Substitutions in a minibinder against a thioesterase-like protein

The starting design was a 64-residue minibinder that laid two helices against a fluoroacetyl-CoA-specific thioesterase-like domain-containing protein. All structures and binding effects described here came from computation, not from experiment.

Target sequence: MLETGIKGKDTVKVVSENTAAAVGSGTLLVFATPAMIALMEKTACNSVMPFLEEGCGTVGTMLNVKHMAATPVGMTVTCESELIETDGRRLVFKVTASDEAGVIGEGTHERFIVNNEKFQNKADQKGK

Starting design: RNWEGLEFDSFEEFKDFFDDEFSDILVEYPGSPELLAEAREYNAASDAALARFIARHGAEALNQ

Modelled complex:
């Protein structure tokens, strides 16, 4: 049963490939904002996956987050998520990212439960 | 969307229909503020249709 309070946790090491310079979101060799957001999505998505019916997943629809501190190559970023609201297929998460020195980003993230095959088919039809 | 009075012969048909309907909503309105309003209408319609399904077939039909 999907219930509020479900938590997720995941980590990533800051490497040259996930810096702002490498991904094109900036010019500096620091952890990219898009990479932090990707980690936040991955963490939230994985945290609820065991509670979904077979063949279902979630799709992200909103992020309202701040990236408040830079993290250089060589450090580790940890994301923690918590499911704080549900409404049918709608899921709302609190997400927080930290490095070894403290919090580097936080906010909310919204996802919706979908049947994977049906959603993929509808998305593909848009490309035609 | 017109979901009034929908009836289904099996719970599998019920789930298939509403999974498809929600996928249409989400693909059409990704990230839109209107998505929340559509999702609430979807929830109300699917809950009403589920209640009709149970009334017609009995709660044990949900296990088929």
């Amino acid at each position: 049963m999907l219930e509020t309070g479900i938590k997720g946790k995941d980590t990533v090491k800051v490497v040259s490939e996930n810096t702002a310079a490498a991904v094109g979101s900036g010019t500096l060799l620091v952890f990219a904002t898009p990479a932090m957001i990707a980690l936040m999505e991955k963490t939230a998505c994985n945290s609820v996956m065991p509670f979904l019916e077979e063949g279902c997943g979630t799709v992200g629809t909103m992020l309202n987050v701040k990236h408040m501190a830079a993290t250089p190559v060589g450090m580790t970023v940890t994301c923690e998520s918590e499911l704080i609201e549900t409404d049918g297929r709608r899921l709302v998460f609190k997400v927080t990212a930290s490095d070894e020195a403290g919090v580097i980003g936080e906010g909310t993230h919204e996802r919706f439960i979908v049947n994977n095959e049906k959603f993929q088919n509808k998305a593909d039809q848009k490309g035609k | 969307r017109n979901w009034e009075g929908l009836e289904f012969d099996s719970f599998e048909e019920f789930k298939d229909f509403f999974d498809d309907e929600f996928s249409d909503i989400l693909v059409e309105y990704p990230g839109s503020p209107e998505l929340l309003a559509e999702a609430r209408e979807y929830n109300a319609a699917s809950d009403a249709a589920l209640a009709r399904f149970i009334a017609r077939h009995g709660a044990e039909a949900l296990n088929q």

On the binder's first helix, F22, S23, L26 and V27 covered a patch around target F112 and F119, while D16, D19, D20 and D24 formed salt bridges along a basic rim of target R89, K118 and K122. The second helix lay against the target's strands and an adjoining loop, reaching T61, D87, R89, R90 and F112. Each trial altered the template, meaning the best design up to that point.

Trial 1 made N43Y in the second helix, where the asparagine hydrogen-bonded to the backbone of target D87. The variant came out behind in the prediction. It could not be placed reliably on the target, but a bulky ring may have been a poor replacement for a small amide beside the backbone.

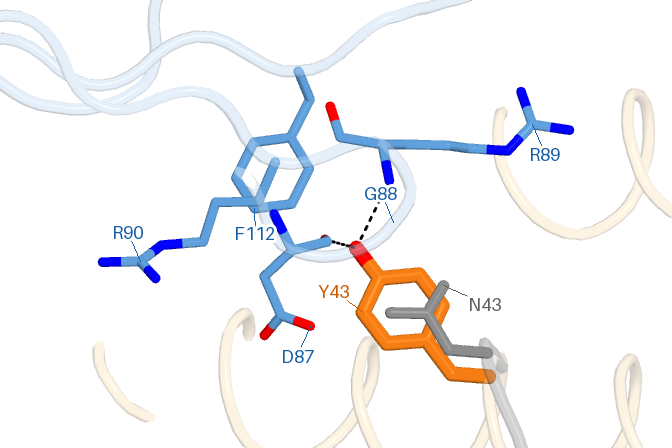
N43Y near target D87, G88 and R89, with the old side chain in gray, the new one in orange and target residues in blue. Dashes in these pictures mark polar contacts in a single prediction; only those that persist from model to model count as bonds in the text.

Trial 2 made P30M at a binder loop position that had no consistent contact with the target. This was predicted to boost binding greatly, and the variant became the template. M30 packed against target T61 and F119, while binder D20 lost its salt bridge to target K118. The long, flexible side chain probably reached nonpolar surface that proline could not.

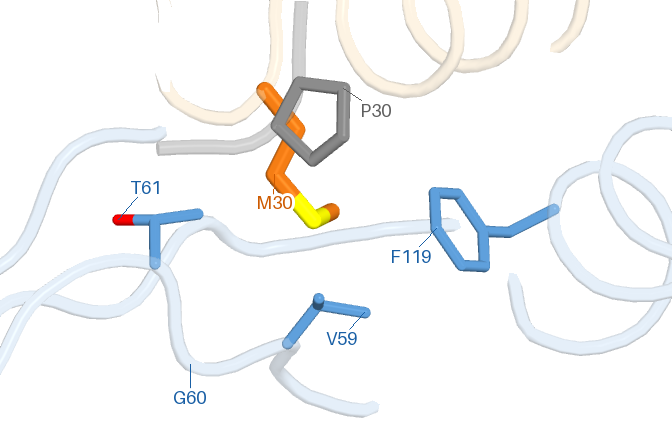
P30M with target V59, G60, T61 and F119.

Trial 3 combined S23W and N43K. S23 rested against target K118 and F119 and hydrogen-bonded to the F119 backbone, while N43 now only grazed target D87, G88 and R89. The pair was far inferior by the score, and no dependable bound structure emerged. Tryptophan may have overfilled the serine's space, although the two effects were not separated.

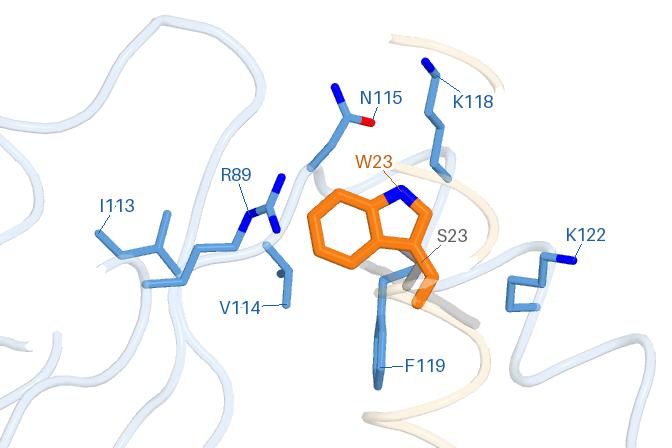
S23W with target N115, K118, F119 and K122.

Trial 4 paired D19T with D24Y in the first helix. D19 formed a salt bridge with target R89 and touched N115, and D24 formed one with target K122. By the model, the variant was much less likely to bind, and its placement was uncertain. Removing two negative charges plausibly spoiled the match to the basic rim, but neither substitution could be blamed alone.

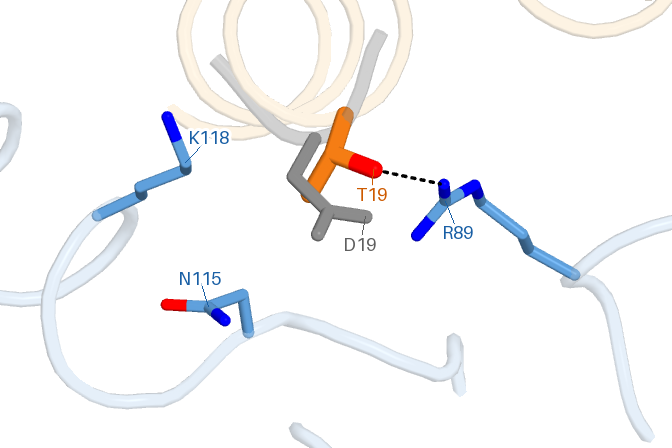
D19T with target R89, N115 and K118.

Trial 5 made S23Q, changing only the serine that lay against target K118 and F119. It was predicted to diminish binding sharply. No trustworthy contacts could be read, but the result suggested that the helix sat too close to the target here for a longer side chain, even a polar one.

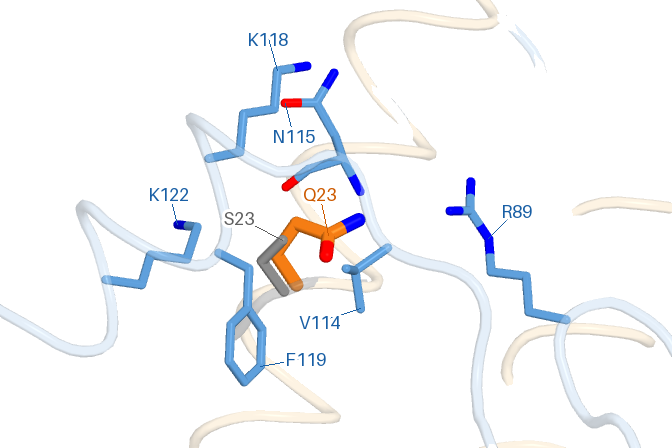
S23Q with target N115, K118, F119 and K122.

Trial 6 introduced L36W in the second helix, where leucine leaned on target R90. The variant came out far behind in the prediction. Tryptophan still touched R90, and binder R40 no longer sat close to that like charge, so the contacts did not explain the loss.

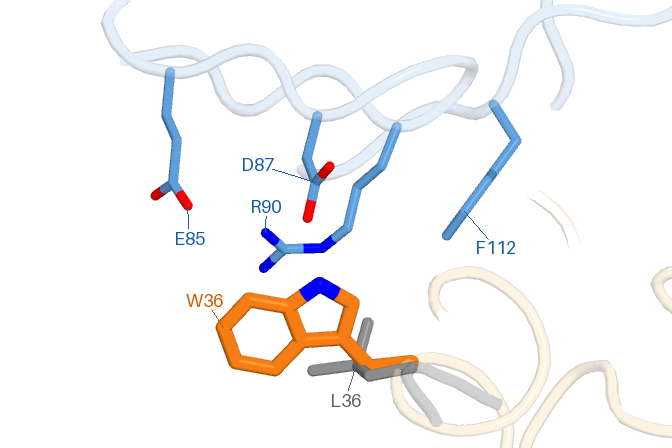
L36W with target E85, D87, R90 and F112.

Trial 7 made L36T, putting a smaller, polar residue in place of the leucine against target R90. It was inferior by the score. Threonine only brushed target R90 and E110, and binder Y42 stopped packing against target R89, although binder D20, A39 and N43 gained contacts. Threonine was probably too short to cover the arginine's nonpolar stem.

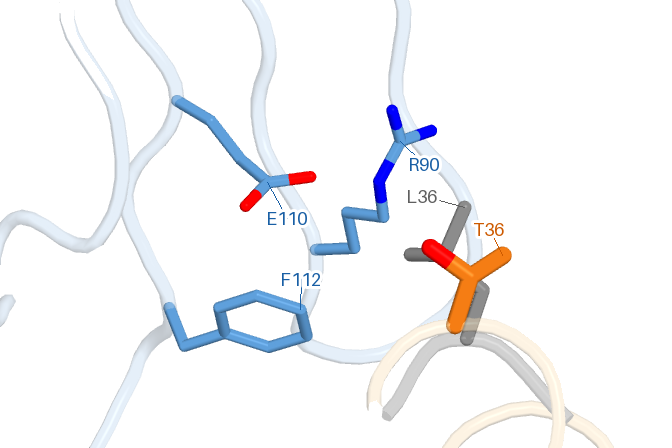
L36T with target R90, E110 and F112.

Trial 8 tested R40L. This second-helix arginine formed a salt bridge with target D87 but also lay near the positive charge of target R90. The substitution was predicted to be highly damaging. Leucine scarcely reached D87, and although binder D20 regained its bridge to target K118, the attraction to D87 apparently mattered more than relief from repulsion.

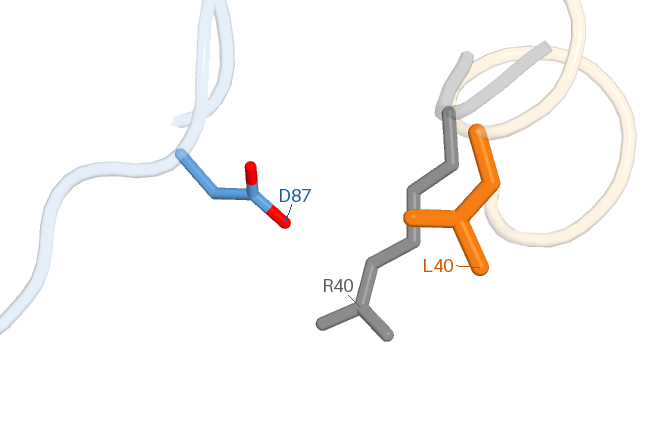
R40L with target D87.

Trial 9 made V27M in the first helix, where valine touched target F119, K122 and K126. It came out ahead in the prediction and joined P30M in the template. Methionine packed against target F119, K122 and A123, while binder S23 gained contact with K122 and binder M30 lost contact with F119. A closer fit to the target helix may have helped in this setting.

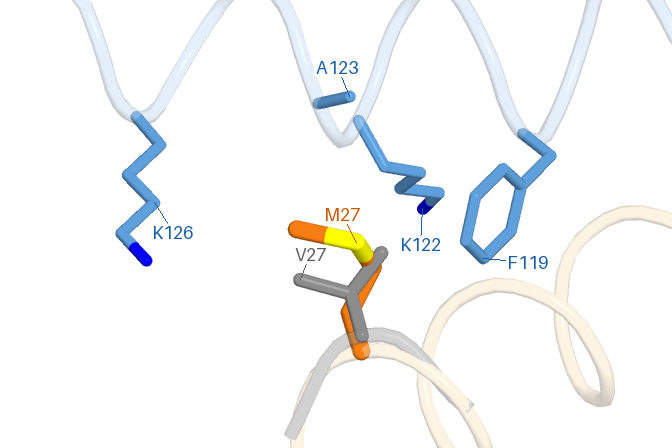
V27M with target F119, K122, A123 and K126.

Trial 10 made F22L, replacing a first-helix ring that lay against target R89, F112 and V114. This was predicted to diminish binding greatly. Leucine kept only R89, binder L26 lost target V59, and binder Y42 lost its hydrogen bond to R89, despite some new packing elsewhere. Hydrophobic character alone seemed insufficient without the broad, flat ring.

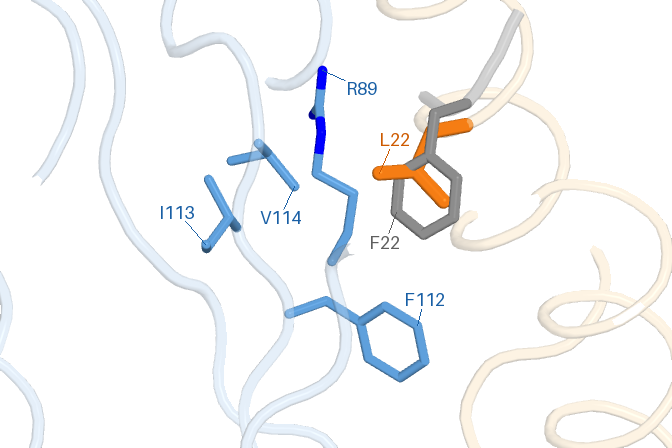
F22L with target R89, F112, I113 and V114.

Trial 11 combined F22Q, at the same ring, with D24N, at the aspartate paired with target K122. The variant was less likely to bind, by the model. Q22 touched target R89 and hydrogen-bonded to the I113 backbone but lost F112 and V114. N24 held target K122 through a hydrogen bond instead of a salt bridge. The new bonds may have partly offset the lost packing and charge.

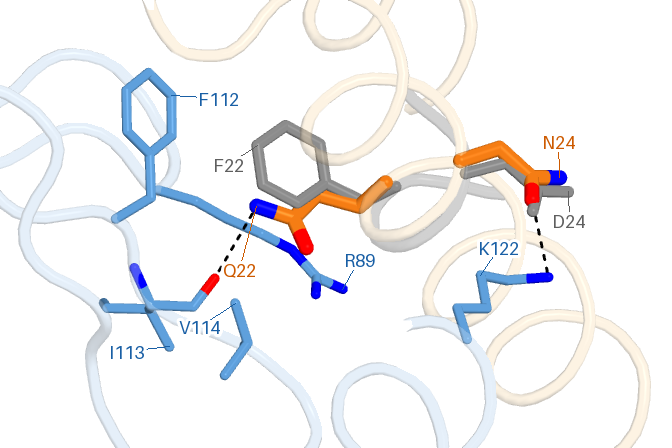
F22Q and D24N with target R89, F112, I113, V114 and K122.

Trial 12 applied L36W to the template that now carried M27, with the leucine still resting on target R90. It was far inferior by the score. Tryptophan kept that contact and added a hydrogen bond to target D87, so the contacts again gave no explanation. The large ring may simply have fitted poorly.

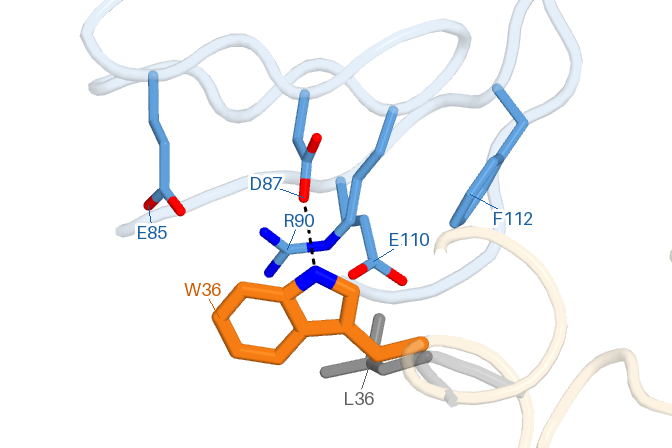
L36W with target E85, D87, R90, E110 and F112.

Trial 13 made L35M and S46Y in the second helix. L35 touched target F112, and S46 had no lasting target contact. The pair was predicted to be advantageous, and both entered the template. M35 stayed against F112, while Y46 found no regular partner on the target. Binder K15 gained a salt bridge to target E53, and binder F22 lost target V114. Neither substitution was tested alone, so the source of the gain remained unclear.

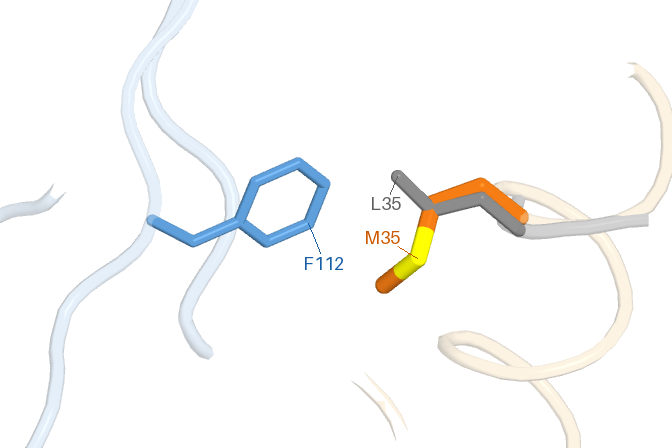
L35M with target F112.

Trial 14 combined the reversion M27V with Y29F. M27 lay against target F119, K122 and A123, whereas Y29 made no persistent target contact. The pair was predicted to be tolerated, with essentially no change, and the template was kept. Valine touched the same residues, F29 stayed off the interface, binder M30 gained target V59, and binder K15 lost its bridge to target E53. Methionine's earlier advantage may have depended on its surroundings, or Y29F may have offset its removal.

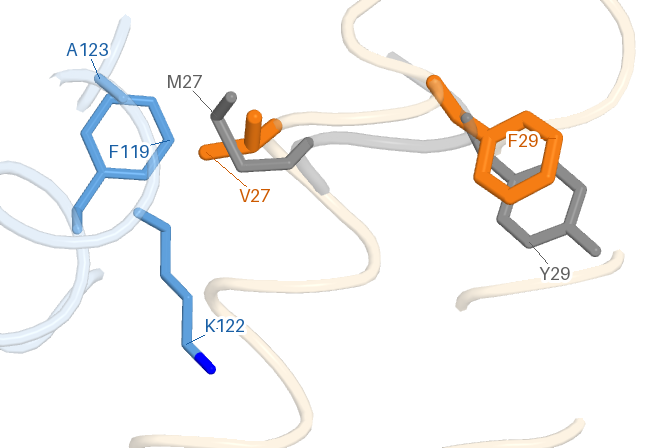
M27V and Y29F with target F119, K122 and A123.

Trial 15 made F22H, where phenylalanine now touched target R89 and F112. It came out far behind in the prediction. Histidine kept both partners, binder D19 gained a hydrogen bond to target N115, and the binder's K15 salt bridge disappeared. A smaller, more polar ring probably packed less favorably against the same neighbors.

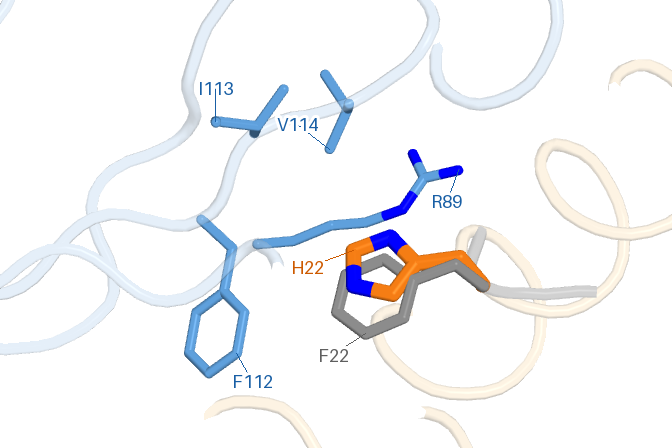
F22H with target R89, F112, I113 and V114.

Trial 16 paired F22E with D24Q, altering the ring against target R89 and F112 and the acid bridged to target K122. The variant was far less likely to bind, by the model, and had no reliable bound arrangement. Burying a charge beside F112 and losing the salt bridge could both have contributed.

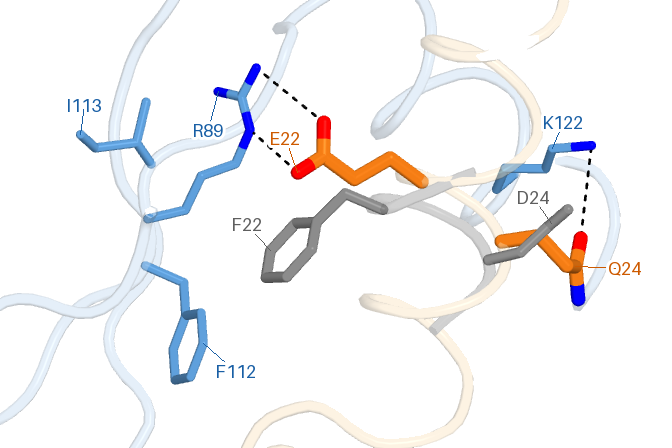
F22E and D24Q with target R89, F112, I113 and K122.

Trial 17 made K15R and F18P in the first helix. K15 formed the salt bridge with target E53, and F18 lightly touched target R89. The pair was predicted to be severely damaging, and the binder's position was unresolved. Arginine preserved the charge, so helix disruption by proline was the likelier cause, though it was not isolated.

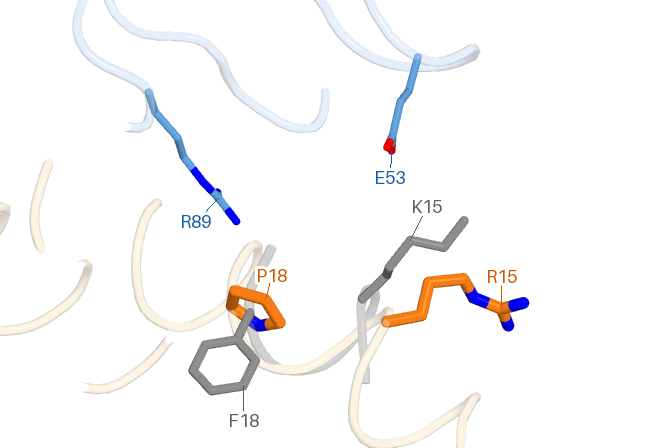
K15R and F18P with target E53 and R89.

The best design overall came from trial 13 and carried V27M, P30M, L35M and S46Y. It came out far ahead of the starting design in the prediction, with a confidently modelled interface.

Final design: RNWEGLEFDSFEEFKDFFDDEFSDILMEYMGSPEMLAEAREYNAAYDAALARFIARHGAEALNQ

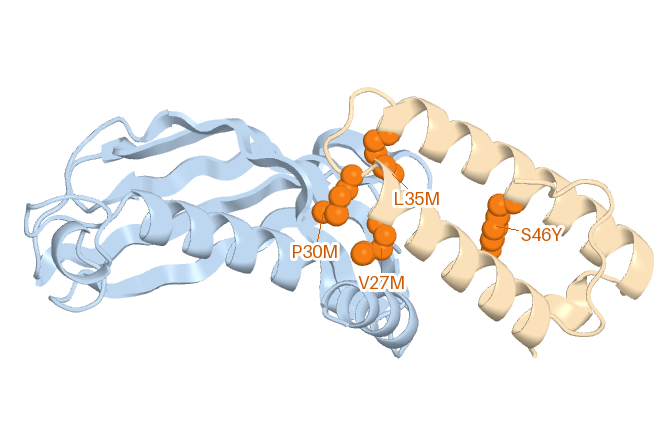
The final complex, with the target in pale blue, the binder in pale orange and side chains that differ from the start as orange spheres.

The predictions favored a binder with a nonpolar center over target V59, T61, F112 and F119. That meant phenylalanine at binder position 22, a small serine at 23, and methionine at 30, which gave the largest predicted gain. Methionine suited 27 and 35, although valine at 27 did about as well alongside Y29F. Around this center they favored leucine at 36 against target R90, arginine at 40 near target D87, asparagine at 43, and aspartates at 19 and 24 facing target R89 and K122, though these acids were changed only in paired substitutions. Binder L26 and Y42 also contributed contacts but were never varied. The predictions argued against smaller or polar residues at 22, larger ones at 23 and 43, tryptophan or threonine at 36, removal of the complementary charges, and probably proline within the first helix.